A binder for this site on a STAS domain-containing protein from Magnetospirillum must cover a largely helical surface, rich in aromatic and aliphatic side chains, while accommodating the acidic groups scattered among them. The starting point is an 85-residue minibinder. All structures and binding outcomes described here are computed, and none comes from an assay.

Target: MDGGIVICLTGRVDYAAVGSFTSIIETAQELSPKRLLVDMTQVSGIDSVGFGLMIMLREALPTAQIVLSGAEGVAKRLLGLFDASSLFEIRE

Starting binder: MKKIKKIPDFSKEIYYFLEDPSGNIYENPEDVELNSPYTLYLILKKGDKYLILESNLNIESEKFLKIAVKAAEKAEKFLYKKYFE

Predicted starting complex, target first:
Amino acid sequence: MDGGIVICLTGRVDYAAVGSFTSIIETAQELSPKRLLVDMTQVSGIDSVGFGLMIMLREALPTAQIVLSGAEGVAKRLLGLFDASSLFEIRE
Amino acid sequence: MKKIKKIPDFSKEIYYFLEDPSGNIYENPEDVELNSPYTLYLILKKGDKYLILESNLNIESEKFLKIAVKAAEKAEKFLYKKYFE
């Protein structure tokens, strides 16, 4: 047990993710982990709404280590364009 | 179909609107049709520079739309600071 929470995202991180992402944020706030791993290996795309949801996650857990792990292809390039490394730890 | 022409209110720092597949423009989220596709446009204007972001939405609820607009505003403000400061 690594002492944190793992969240697995699948598909597009865009408007379609609003419901599930707000539930993720609420659950993470209730659990108040020191470390949150966001598994992005199954993420196919991100847009500005989706990145905004990720900013909301960052803001909801201001002291937690949030790691974005496994993004590839288009998603990895979009994380770069959004400058995600300024808010999150990026893991290959 | 009828396209509603609307000039954005550039007195605001951030401006948004929704466009349906027929090209109609909506500035009030309460006017959109649930379970319908839209494109959200966000425009941030500062001086003579613009940052325009767009997102495709299939709106399922007014609540989720309002969350999506707030999320997009946060992303646009973050990106504007990165690229224009």

The binder presents helix 1, strand 4 and the loop between them to the target. Substitutions always refer to the binder. Each design is built on and compared with the reference, the best design up to that point, initially the starting binder.

## Design 1: F64Q/I67M/L79F

The model suggests that F64Q/I67M/L79F loosens binding. In the reference, all three helix residues make nonpolar contacts: F64 with target Y15, V18 and G19, I67 with target V18, and L79 with target F82. The variant cannot be placed reliably. Trading a phenyl ring for a polar amide may be costly, but the three effects cannot be separated.

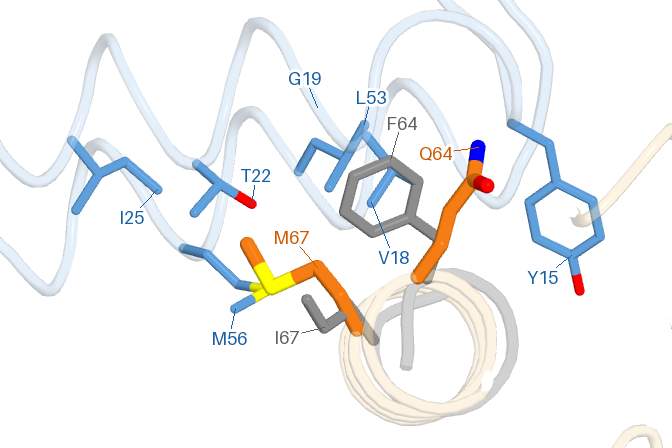
I67M and F64Q near target Y15, V18 and G19, with old side chains gray, new ones orange and target residues blue. These views use one predicted model apiece and draw its polar contacts as dashes; the text follows the consensus of the predictions, so the two can differ.

## Design 2: K70Y/L79M

K70Y/L79M is roughly neutral for predicted affinity, and is not retained. Binder K70 only grazes target M56, whereas Y70 rests against it, and M79 preserves the leucine's contact with target F82. Flexible methionine appears to be an acceptable stand-in here, while the added packing brings no evident net benefit.

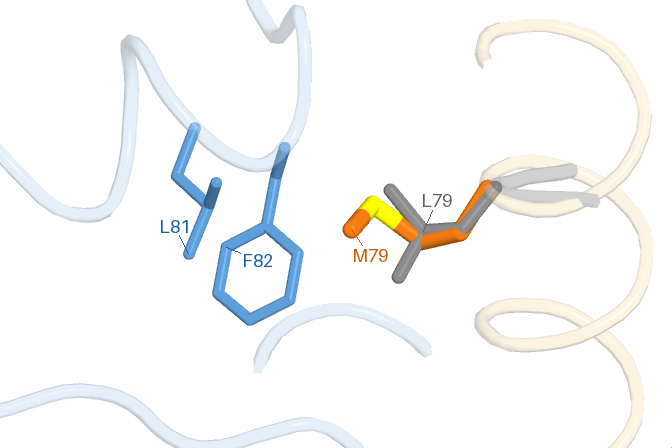
L79M beside target L81 and F82.

## Design 3: I59V

I59V is predicted to strengthen binding and becomes the reference. Both isoleucine and valine at this strand 4 position only brush target Y15. The neighboring binder E60, however, exchanges its backbone hydrogen bond to Y15 for one that appears to use its side chain. The smaller valine may let the loop settle differently.

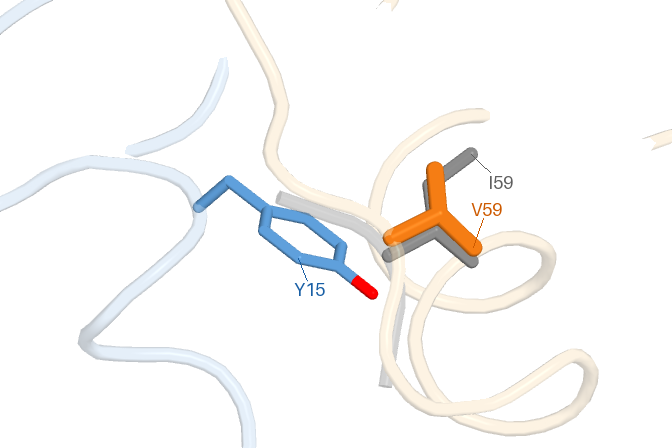
I59V beside target Y15.

## Design 4: A71M

Modeling indicates that A71M greatly loosens binding. Binder A71 lies against target G52 and L53, and no dependable complex emerges with methionine. Glycine has no side chain, so a helix can approach it closely, and anything much longer than a methyl group probably forces the surfaces apart.

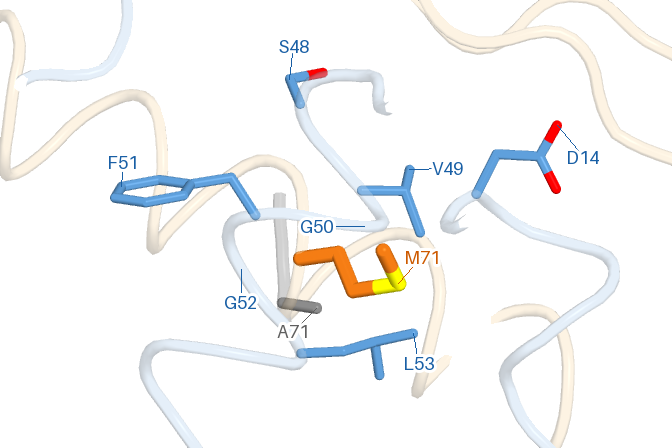
A71M near target G52 and L53, with the variant overlaid on the earlier pose.

## Design 5: E54L/K74E/F78V

E54L/K74E/F78V sharply reduces predicted affinity. In the reference, binder E54 scarcely reaches target S48, but K74 lies across target I55 and M56 and forms a salt bridge with target E59, while F78 covers target F51, I55, D83 and L87. The variant's orientation is uncertain. Charge repulsion at position 74 and lost coverage at 78 are both plausible causes.

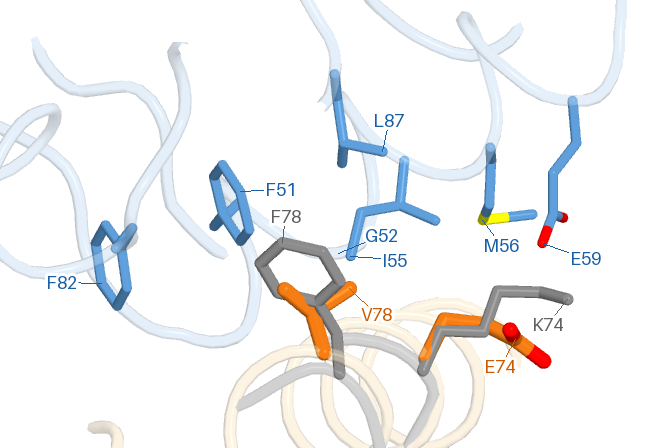
F78V and K74E near target F51, I55, M56 and E59, with the variant overlaid on the earlier pose.

## Design 6: K74F

K74F is predicted to weaken binding, and leaves the binder without a well-defined placement. Lysine offers a hydrocarbon stem to target I55 and M56 and a positive tip to target E59. Phenylalanine is nonpolar but rigid and uncharged, so hydrophobicity alone seems insufficient here.

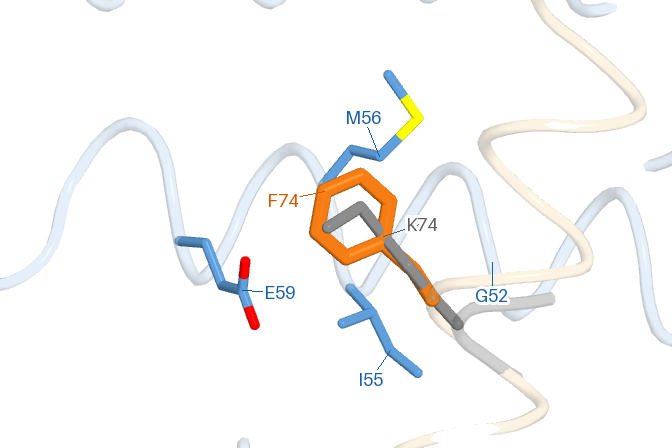
K74F near target I55, M56 and E59.

## Design 7: S55K

The model suggests that S55K loosens binding. Binder S55, on strand 4, hydrogen-bonds to target D47. Lysine could in principle pair with that aspartate, yet no reliable complex results. A short hydroxyl side chain probably fits where a long charged one cannot.

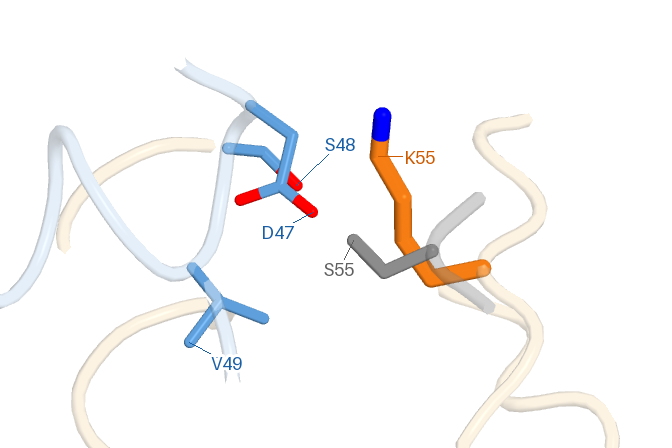
S55K near target D47, S48 and V49.

## Design 8: I52V

I52V leaves predicted affinity about the same and is not kept. Neither residue at this strand 4 position maintains contact with the target, consistent with a conservative change having little effect.

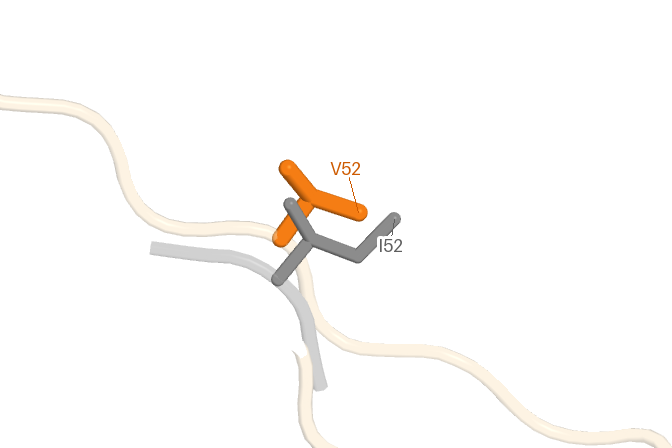
I52V, with no target residue near enough to be drawn.

## Design 9: L40N/A68L/L79I

L40N/A68L/L79I is predicted to weaken binding. In the reference, binder L40 on strand 3 skims target V49, A68 sits against target Y15, and L79 meets target F82. The new contacts cannot be assigned with confidence. Leucine may crowd position 68, although a polar strand residue or a β-branched helix residue could also contribute.

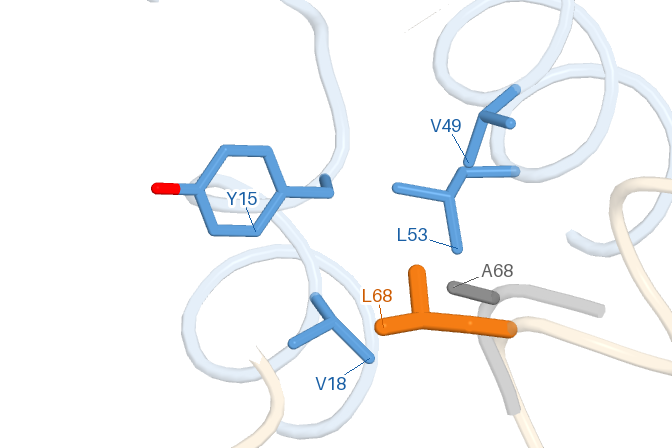
A68L near target Y15, V18, V49 and L53.

## Design 10: L79Y

Modeling indicates that L79Y loosens binding. Binder L79 nestles against target F82, whereas the tyrosine variant finds no convincing pose. Together with the apparent tolerance of methionine, this suggests that the space suits a pliable aliphatic chain better than a ring.

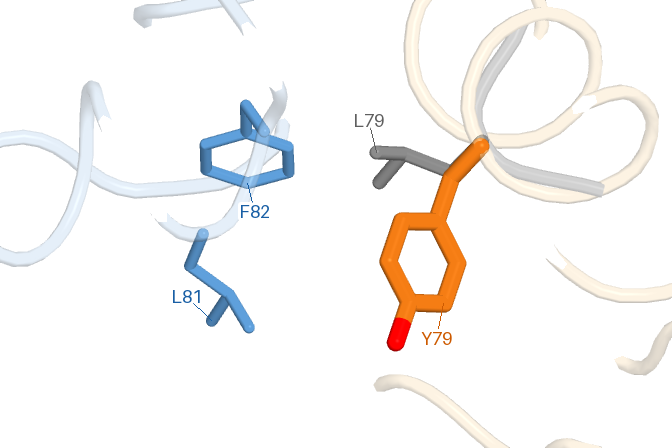
L79Y beside target L81 and F82.

## Design 11: L65F/A71R/K74R

L65F/A71R/K74R greatly reduces predicted affinity, and the binding geometry becomes uncertain. Binder L65 is only marginally in contact with target Y15, and arginine at 74 keeps the charge that pairs with target E59. Given design 4, the likeliest cause is a long side chain at 71 facing target G52 and L53, though it is not tested alone.

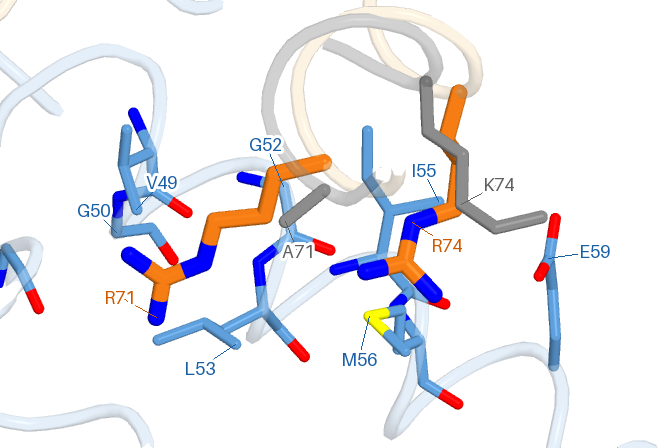
A71R and K74R near target G52, L53 and E59, with the variant overlaid on the earlier pose.

## Design 12: E54W/E60V/K74N

E54W/E60V/K74N is predicted to weaken binding severely, with no trustworthy placement. Valine cannot make the side-chain hydrogen bond available to binder E60 at target Y15, and asparagine cannot reproduce the salt bridge to target E59. Tryptophan also adds bulk where binder E54 just reaches target S48. Any of these may contribute.

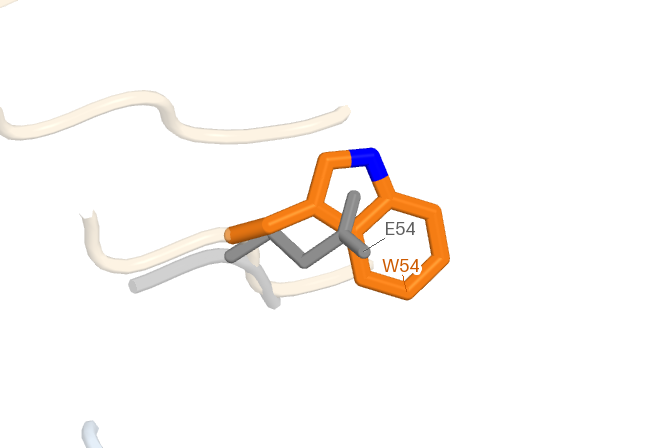
E54W, with the variant overlaid on the earlier pose and no target residue near enough to be drawn.

## Design 13: E62M/E73Q/F78H

The modeled complex suggests that E62M/E73Q/F78H tightens binding, and it becomes the reference. Binder H78 retains the phenylalanine's packing on target F51, I55 and L87 and adds hydrogen bonds to the backbone of target F82 and D83. Elsewhere, binder A72 gains contact with target V49, and binder L53 leaves target S48.

A polar ring plausibly suits a hydrophobic patch edged by backbone groups. Positions 62 and 73 make no persistent target contact, but removing their negative charges near an acidic site may also help, so histidine cannot take sole credit.

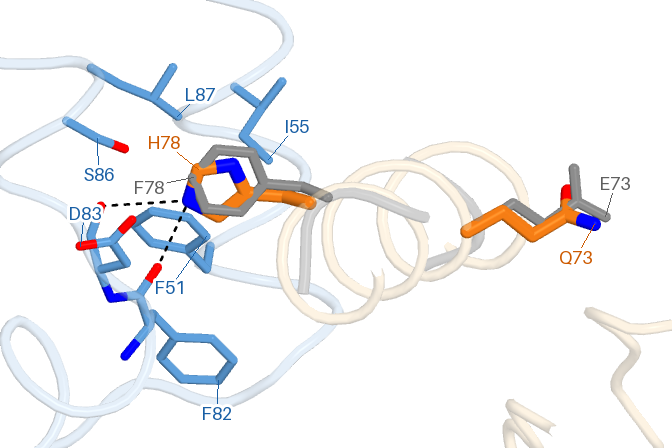
F78H and E73Q, with target F51, I55, F82, D83, S86 and L87.

## Design 14: A75G/K82R

A75G/K82R strongly reduces predicted affinity. Binder A75 packs against target S48, whereas G75 makes only glancing contacts there and nearby. Binder R82 hydrogen-bonds to the backbone of target G80 and L81 and still touches target D83, but loses the lysine's salt bridge to it.

The surrounding interface shifts too. Binder H78 gains a hydrogen bond to target S86, while binder Y83 loses its bond to the target L81 backbone, and binder K74 no longer packs against target E59. The new bonds apparently do not offset these losses, and glycine may also destabilize the helix.

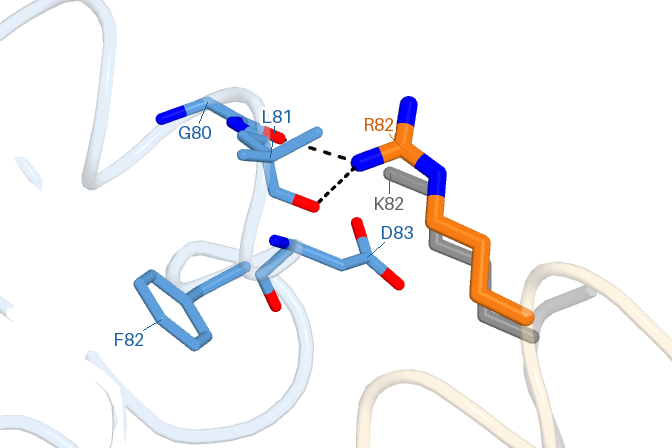
K82R near target G80, L81, F82 and D83.

## Design 15: Y16W/L57F

Y16W/L57F is predicted to strengthen binding and is adopted as the reference. Binder F57, like the leucine before it, lies against target Y15, and its ring may offer the tyrosine a broader surface. Position 16, on strand 1, has no sustained target contact with either residue, so any contribution is probably indirect. The contact between binder A72 and target V49 disappears.

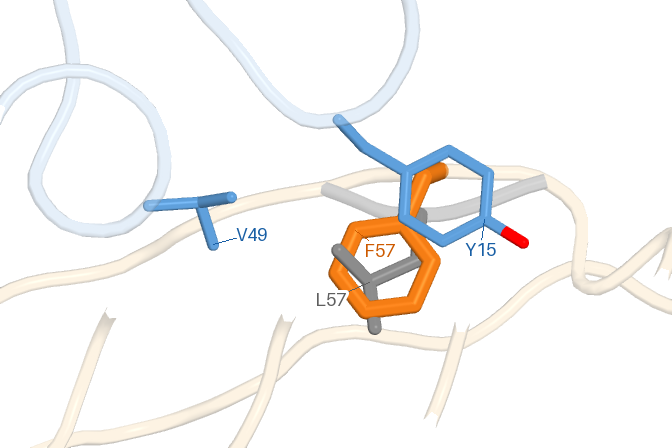
L57F near target Y15 and V49.

## Design 16: L44M

Modeling indicates that L44M tightens binding, and it becomes the reference. Neither residue at this strand 3 position engages the target consistently, so the contacts do not explain the gain.

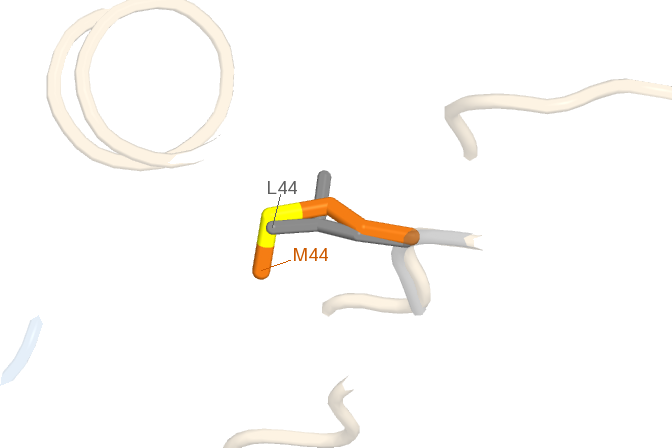
L44M, with no target residue near enough to be drawn.

## Design 17: L42F/F57L

L42F/F57L greatly reduces predicted affinity. Binder L57 still meets target Y15, F42 on strand 3 loses the leucine's faint contact with target S48, and binder L53 regains contact with S48. These modest shifts hardly account for so large a drop. The result agrees with a preference for phenylalanine at 57, but added bulk at 42 could also disturb the fold.

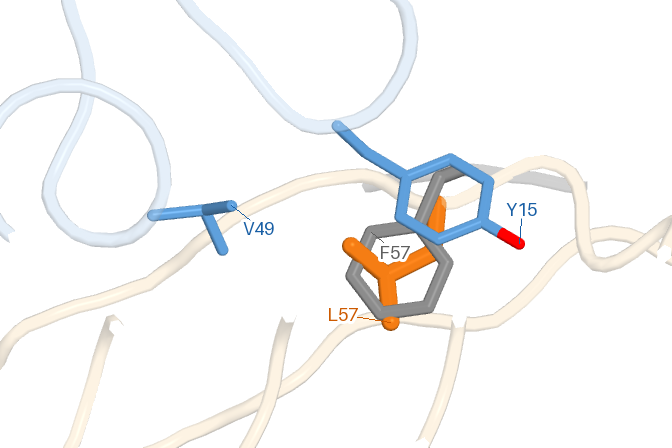
F57L near target Y15 and V49.

## The final design and the needs of the site

Design 16 is the best overall, carrying Y16W/L44M/L57F/I59V/E62M/E73Q/F78H. It has a confidently modeled interface and is predicted to bind far better than the starting binder.

Final binder: MKKIKKIPDFSKEIYWFLEDPSGNIYENPEDVELNSPYTLYLIMKKGDKYLILESNFNVESMKFLKIAVKAAQKAEKHLYKKYFE

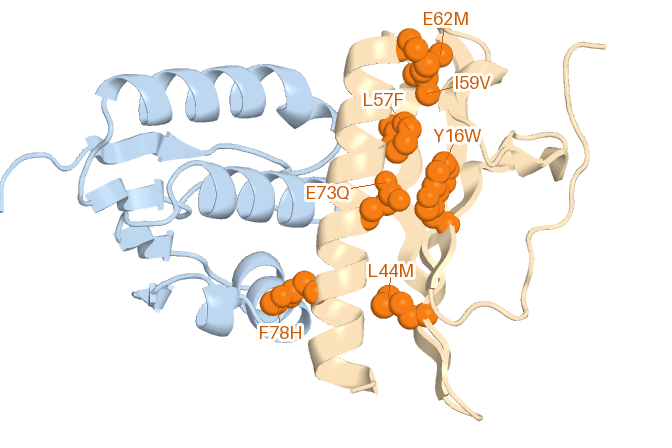
The final complex, with the target pale blue, the binder pale orange and side chains that differ from the start as orange spheres.

The predictions favor a close-fitting helix with small residues at its center: alanine at binder position 71 against target G52 and L53, and probably also at 68 and 75. At one end, binder F57, F64 and I67 supply a nonpolar surface for target Y15 and V18. At the other, the favored design has histidine at 78, combining ring packing with backbone hydrogen bonds, and leucine at 79 against target F82, where methionine also seems tolerated.

Polar contacts complete the interface. Binder S55 offers a short hydroxyl to target D47, lysines at 74 and 82 pair with target E59 and D83, and binder Y83 bonds to the target L81 backbone. The predictions argue against long side chains at 55 or 71, aromatic rings at 74 or 79, and combinations that sacrifice either salt bridge.